# Designing a minibinder against a Lysobacter Hpt domain protein

The binder covers a mostly helical surface of its target, an Hpt domain protein from Lysobacter. Leucines, valines and a phenylalanine form a nonpolar patch there, with arginines along one side and a mixture of polar and nonpolar residues on the other.

Target sequence: MKTPGFEPLSRLLRGDAARVRRVLEVFARCTGEDLQQLDRAWASRDWATIGALTHKMKSGCLQIGETSAAEGLASIEREVSAGSADDTLGRIFATTRDELDGVMMRVIAYLAYPDEAGEA

Starting binder, 72 residues long: MKFSDLTEEELAEILDEALDNPSEIKEILEKYEDPEIREELSELAKAQEKFGFNNEWLIAQVLLKFIDKAQN

Predicted complex (target, then binder):
């Protein structure tokens, strides 16, 4: 049984499990750093950094099939670009940030399993 | 040489090389005369310099994008 998850990335890479894992390892490391920086940027209202980080992470989430997180990131990017720093942005950020924790947990769980047949 | 001359498998091999040699990937990609790749790399380099983003994932993203284009 193959490891479940990340079907769009696996399909893109022709089912090459080793390559999928290598890409996800890089994604997890870099996105973990991005999330730390995003939290700091949010606390300091550094809109330029928030916009750049959400743009970067949106692309990554789309590539691994995390569409809901990508939509949230796109919404943050759009509101920041429009100069809208209101309560709506605060709600979208909180929801999206929570979804990104979910993305990270799923990637880390995937990487914790061996790439061989077995139970979940 | 141009990305239009590369097969999907050749692009995937470039991805492997990029993941193995992240410090060399810019030079690897600059061999290819592709204005879109150059623009993407330029934008990512500016973001890395300005915000300190890890360049390794950004370069992988560019390659995955072009692999996707080769399939369509």
């Amino acid at each position: 049984m193959k490891t479940p998850g990340f079907e769009p990335l696996s399909r893109l890479l022709r089912g090459d499990a080793a390559r999928v894992r290598r890409v996800l390892e890089v994604f997890a490391r870099c996105t973990g750093e991005d999330l730390q920086q995003l939290d700091r940027a949010w606390a300091s209202r550094d809109w330029a950094t928030i916009g750049a980080l959400t743009h970067k992470m949106k692309s990554g989430c789309l590539q691994i099939g995390e569409t809901s997180a990508a939509e949230g990131l796109a919404s943050i990017e759009r509101e920041v670009s429009a100069g809208s720093a209101d309560d709506t942005l605060g709600r979208i950020f909180a929801t999206t940030r929570d979804e990104l924790d979910g993305v990270m947990m799923r990637v880390i769980a995937y990487l914790a399993y061996p790439d061989e047949a077995g139970e979940a | 040489m141009k990305f239009s001359d590369l097969t999907e498998e050749e692009l995937a091999e470039i991805l492997d090389e990029a993941l193995d040699n992240p410090s060399e990937i810019k030079e690897i990609l600059e061999k290819y005369e592709d204005p879109e790749i150059r623009e993407e790399l330029s934008e990512l380099a500016k973001a890395q310099e300005k915000f300190g983003f890890n360049n390794e994932w950004l370069i992988a993203q560019v390659l995955l994008k072009f692999i996707d284009k080769a399939q369509n």

In the starting model, the binder's first helix forms salt bridges with target R14, R19 and R22. Its fourth helix lays W57 and L64 on the nonpolar patch, while binder F51 and F53 sit by target A52. All structures and binding outcomes here are computed, and none comes from an experiment. Each round edits the best design so far and is judged against it, and only improvements are carried forward.

1. What happens with L15M and Q71R together? Binder L15, in the first helix, only grazes target L13 and V23, while Q71, in the fourth, hydrogen-bonds to the backbone of target L12. Predicted binding is reduced. The methionine rests on target V23, and the arginine bonds to the backbone of target R11 and L12 but lies near target R14. Repulsion between the positive charges may outweigh the added contacts, though neither edit is tested alone.

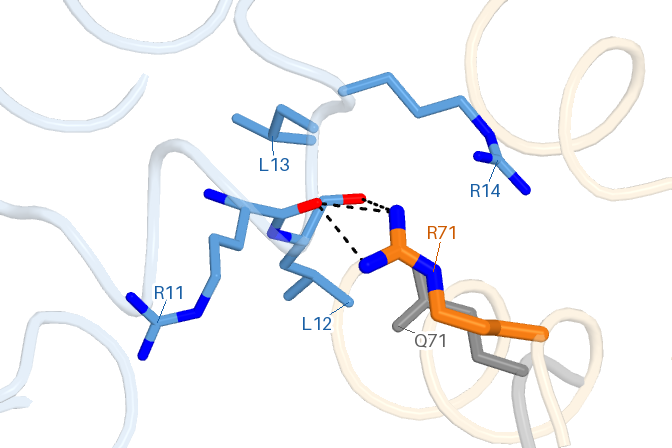
Q71R beside target R11, L12, L13 and R14, with the old side chain gray, the new one orange and target residues blue. Here and below, any dashes link polar atoms that lie close in one sampled model; a bond that most other predictions lack is treated as absent in the text.

2. How does the design respond to L15Q with Q61A? Binder L15 lies at the fringe of the interface, while Q61, in the fourth helix, contacts target S59 and Q63, with a backbone hydrogen bond to the latter. The modelled interface deteriorates sharply. The binder can no longer be placed reliably, so there are no contacts to show which edit is responsible.

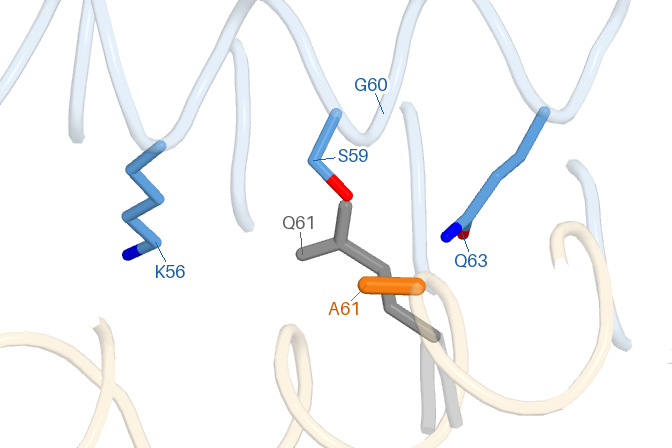
Q61A with target K56, S59, G60 and Q63.

3. What follows from E8R with Q61I? Binder E8, in the first helix, forms a salt bridge with target R14, and binder Q61 meets target S59 and Q63. Predicted binding is essentially unchanged, and the edits are not kept. The arginine sits near the like charge of target R14 but bonds to the backbone of target L12, a bond that binder Q71 loses. The isoleucine lies against target S59 and G60. Gains and losses may cancel.

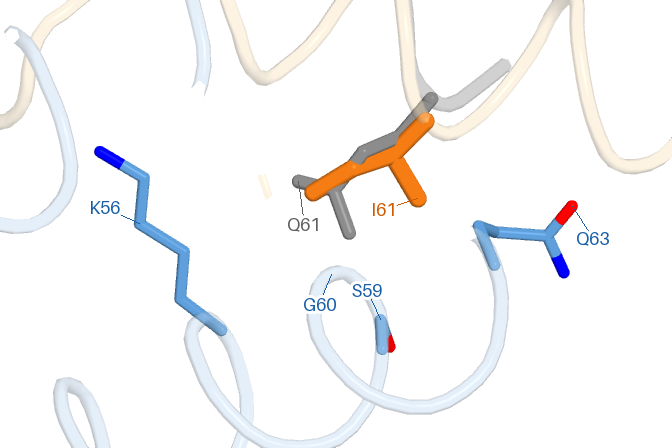
Q61I with target K56, S59, G60 and Q63.

4. What does L58A do to a fourth-helix leucine that leans on target K56? The modelled interface improves, and the edit is kept. The alanine makes no lasting target contact, but binder W57 now reaches target Q63, and binder Q61 hydrogen-bonds to target S59. Removing bulk may let the helix settle more favorably.

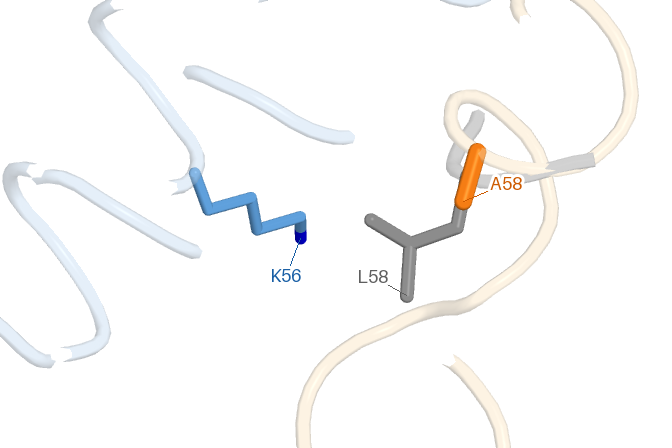
L58A beside target K56.

5. How do E9D and L19F fare in the first helix? Binder E9 has no consistent partner, whereas L19 touches target R22, V23 and V26. Predicted binding is improved, so both edits join L58A. The aspartate also lacks a partner, and the phenylalanine meets the same residues as the leucine. Its ring plausibly fills the space better, although the two edits are not separated.

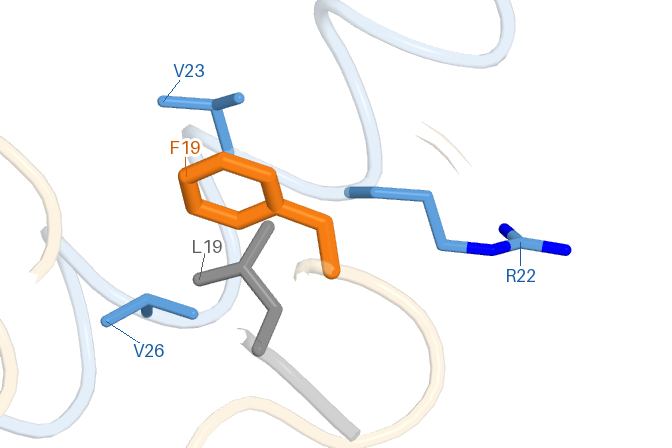
L19F against target R22, V23 and V26.

6. What comes of E8T, which replaces the glutamate paired with target R14? Predicted binding is greatly reduced. The threonine touches that arginine but cannot form a salt bridge. Binder D9 takes over the pairing, and binder A12 meets target R19, suggesting a shift of the first helix. Lost charge alone is an incomplete explanation, since E8R was tolerated alongside Q61I.

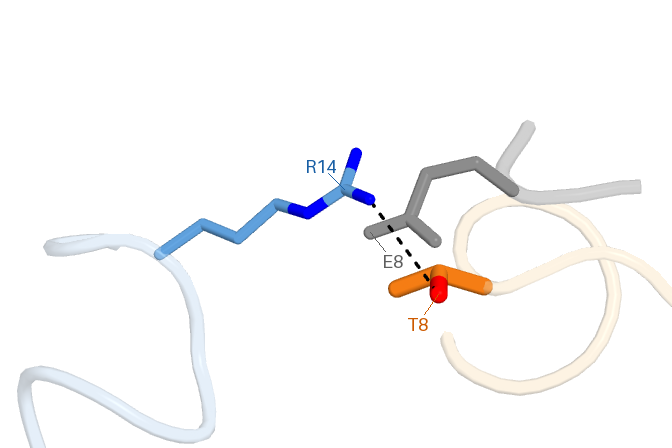
E8T beside target R14, with the old binder laid onto the new pose.

7. What is the effect of F19A, at the ring that covers target R22, V23 and V26? The modelled interface deteriorates markedly. Of those residues, the alanine reaches only R22. Uncovering the two valines probably costs more than the contacts gained elsewhere can repay.

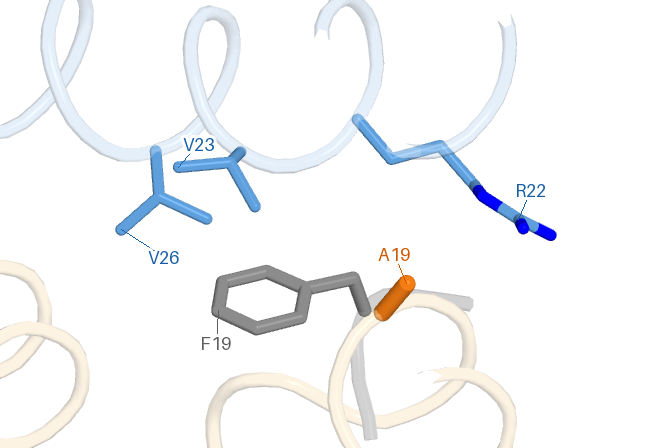
F19A with target R22, V23 and V26.

8. Where do Q61I and D68R take the design? In the fourth helix, Q61 now hydrogen-bonds to target S59, and D68 rests against target L12. Predicted binding is reduced. The isoleucine touches target S59, G60 and Q63, while the arginine keeps the L12 contact and bonds to Q63. Losing the bonds to S59 may matter, but Q61I was part of a neutral pair earlier, so D68R or the changed background could be responsible.

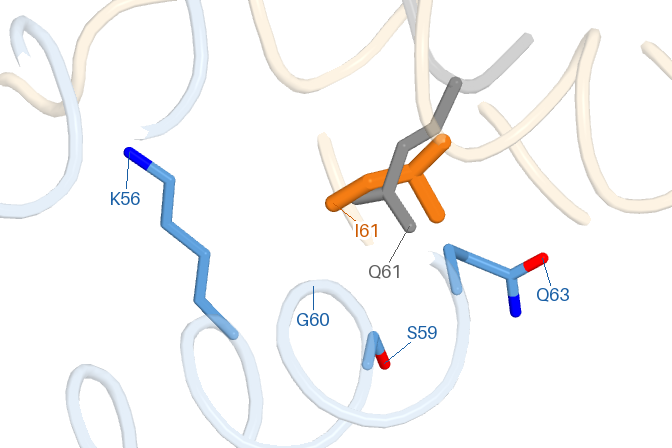
Q61I among target K56, S59, G60 and Q63.

9. What does F51L bring to the third helix, where the phenylalanine lies across target A48, T49 and A52? The modelled interface deteriorates. The leucine contacts target A52 and L53 and makes a backbone hydrogen bond to target Q37, while binder F53 loses target K56. The smaller side chain seems to seat this end of the binder less well.

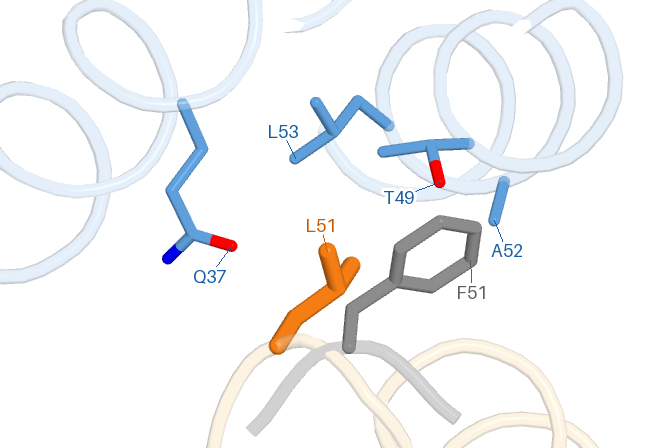
F51L near target Q37, T49, A52 and L53, with the old binder overlaid on the new pose.

10. How does F53R play out in the loop before the fourth helix, where the ring meets target A52, L53 and K56? There is a large reduction in predicted binding. The arginine merely brushes target E33. It apparently gives up the ring's packing without securing a polar partner in return.

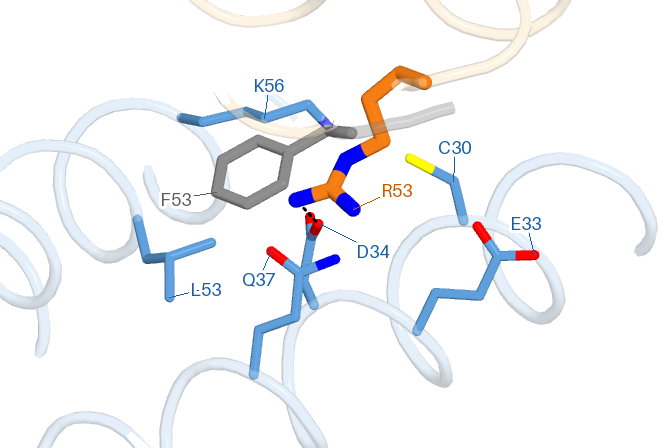
F53R near target E33, D34, L53 and K56, with the old binder laid onto the new pose.

11. What happens with A12K, at a first-helix alanine in faint contact with target R19? Predicted binding is reduced. The lysine lies against that arginine and near target R14 as well. Placing a positive charge beside two others is the likely cost.

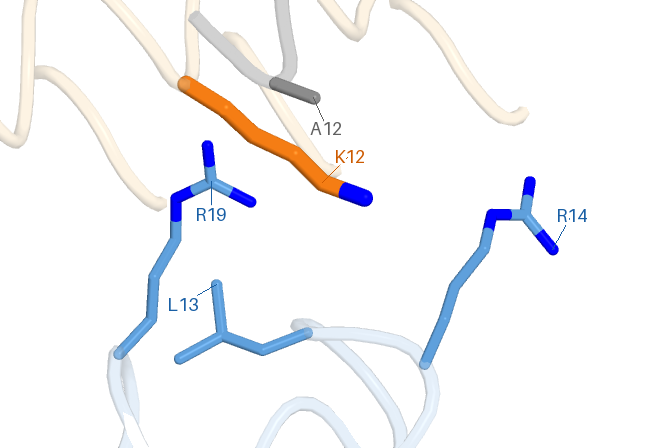
A12K with target L13, R14 and R19.

12. How does F19W compare with the phenylalanine resting on target R22, V23 and V26? The modelled interface deteriorates severely. Tryptophan touches the same residues, so the contacts do not explain the drop. Its larger ring may fit only by displacing the helix.

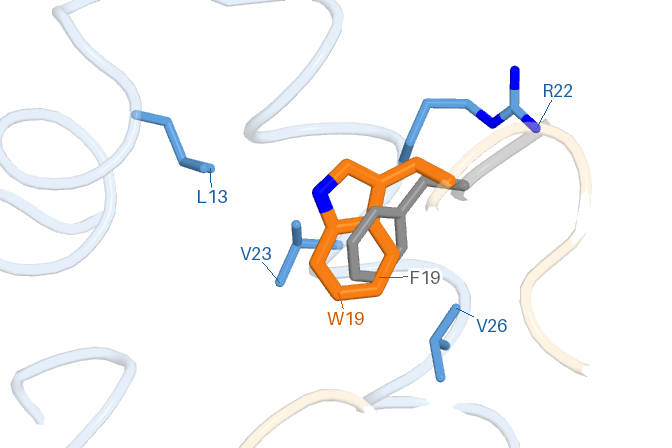
F19W with target L13, R22, V23 and V26.

13. What results from L64I, at a fourth-helix leucine touching target L12 and Q63? Predicted binding is sharply reduced, and no dependable bound arrangement emerges. Isoleucine is the same size as leucine but branches closer to the backbone, which could disturb either the helix or its fit against the target.

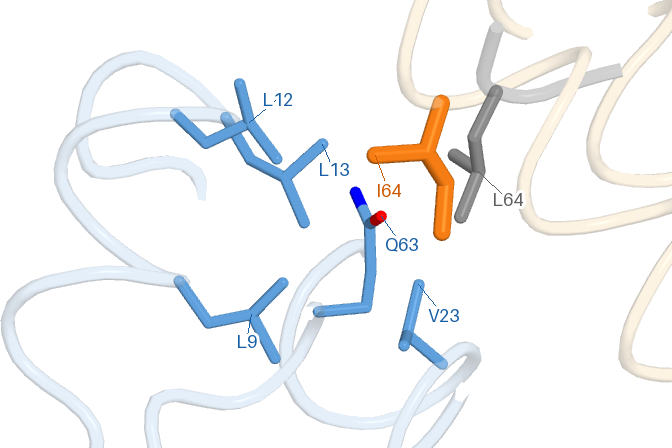
Binder L64I with target L9, L12, L13, V23 and Q63.

14. What do F51L and F53H do together? Binder F51 covers target A48, T49 and A52, and binder F53 covers target A52, L53 and K56. The modelled interface deteriorates greatly. The leucine touches target L53 and makes a backbone bond to Q37, while the histidine hydrogen-bonds to target E33, D34 and K56. These bonds may not make up for removing both phenylalanines. F51L was already unfavorable alone.

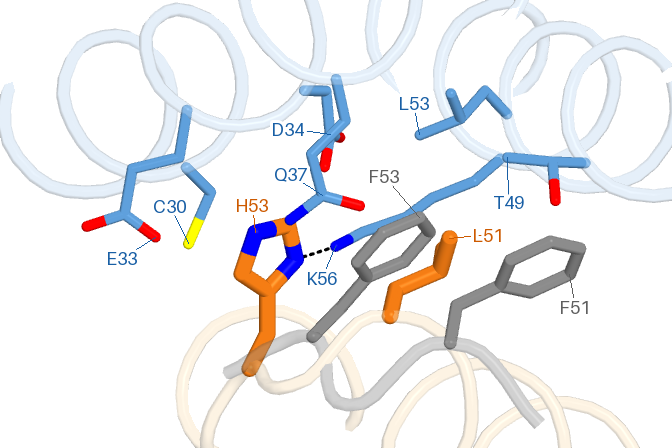
F53H and F51L near target E33, D34, Q37, L53 and K56, with the old binder overlaid on the new pose.

15. How does F19M fare in place of the ring on target R22, V23 and V26? Predicted binding is much reduced. The methionine keeps target R22 and V23 and adds a backbone hydrogen bond to R22, but misses V26. A flexible chain probably covers this patch less well than a flat ring of suitable size.

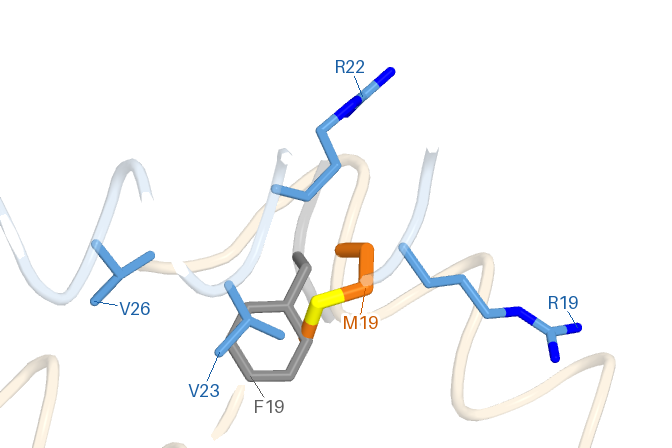
F19M with target R19, R22, V23 and V26.

16. What follows when the loop receives F53R and N54P? Binder F53 contacts target A52, L53 and K56, while N54 hydrogen-bonds to target E33 and has a backbone bond to K56. The modelled interface deteriorates steeply. Neither new residue holds a stable contact, and binder Q61 loses a bond to target S59. Proline may constrain the loop unfavorably, but F53R alone already brought a large loss.

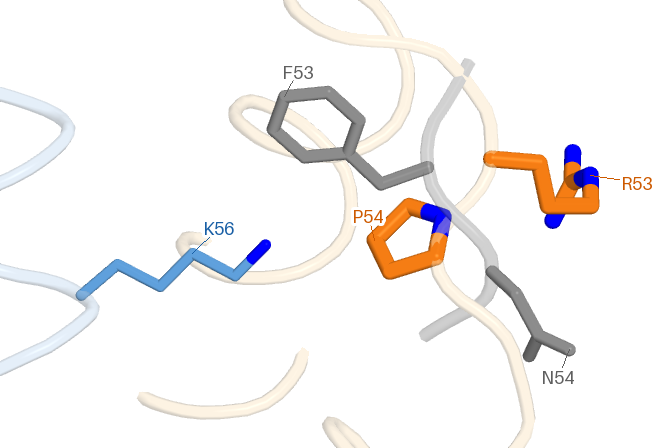
F53R and N54P near target K56, with the old binder laid onto the new pose.

17. What is the result of D16Y with F19E? In the first helix, D16 forms a salt bridge with target R19, and F19 lies on target R22, V23 and V26. Predicted binding is heavily reduced, and the binder's position becomes uncertain. Removing a charge pair and putting a carboxylate beside valines could each contribute.

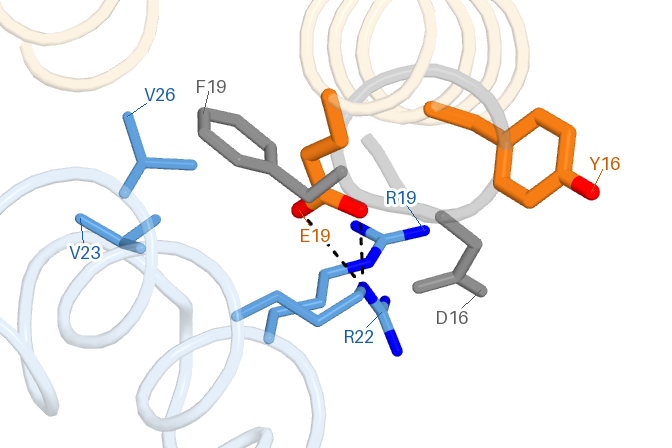
F19E and D16Y with target R19, R22, V23 and V26.

18. How does F53H fare with A60V? Binder F53 touches target A52, L53 and K56, while A60, in the fourth helix, has no regular partner. The modelled interface improves, and both edits are kept. The histidine rests on target C30 and hydrogen-bonds to E33 and D34, and the valine reaches target V23. Binder A47, Q48 and F51 now engage target K56. Retaining F51 may help accommodate the histidine, or the valine may supply the gain, as neither edit is isolated.

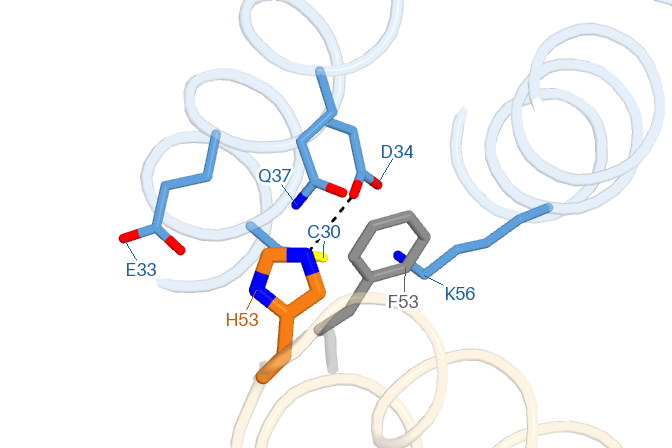
F53H near target C30, E33, D34, Q37 and K56, with the old binder overlaid on the new pose.

The best design overall comes from round 18 and carries E9D, L19F, F53H, L58A and A60V. Its predicted binding is greatly improved over the start, and its interface is modelled with confidence.

Final sequence: MKFSDLTEDELAEILDEAFDNPSEIKEILEKYEDPEIREELSELAKAQEKFGHNNEWAIVQVLLKFIDKAQN

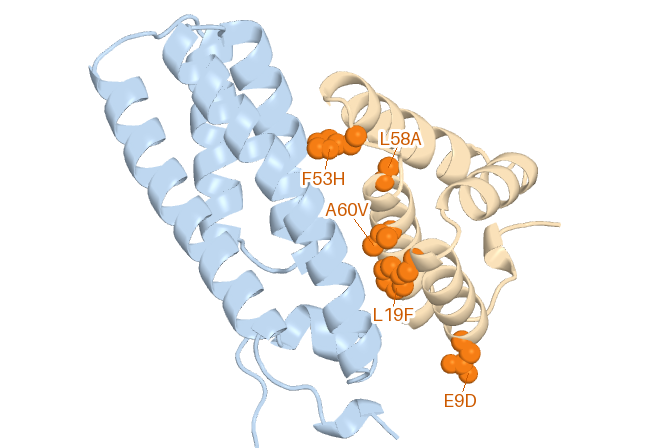
The whole final complex, with the target pale blue, the binder pale orange and side chains that differ from the start as orange spheres.

The predictions favor a binder that covers the target's nonpolar patch with closely fitted side chains. Binder W57, never edited here, spans target V23, V26, F27, C30 and G60. Beside it, phenylalanine is the preferred residue at binder position 19, where alanine, methionine and tryptophan all do much worse. Binder position 64, against target L9, L12 and V23, favors leucine over isoleucine. The best model also has valine at binder position 60, touching target V23, and a small alanine at 58.

Around that patch, the predictions favor polar partners. Binder E8, D16, D20 and E56 pair with target R14, R19, R22 and R29 respectively, though D20 and E56 were never varied. Binder Q61 supplies hydrogen bonds to target S59 and Q63. At the far end, binder position 51 favors phenylalanine, and position 53 takes either phenylalanine or, in the company of F51 and V60, a histidine that bonds to target E33 and D34.

The models argue against threonine at binder position 8, arginine at 53 and lysine at 12, and they suggest caution with any added positive charge near the target's arginines. At the fitted nonpolar positions, even a chemically similar replacement can greatly reduce predicted binding.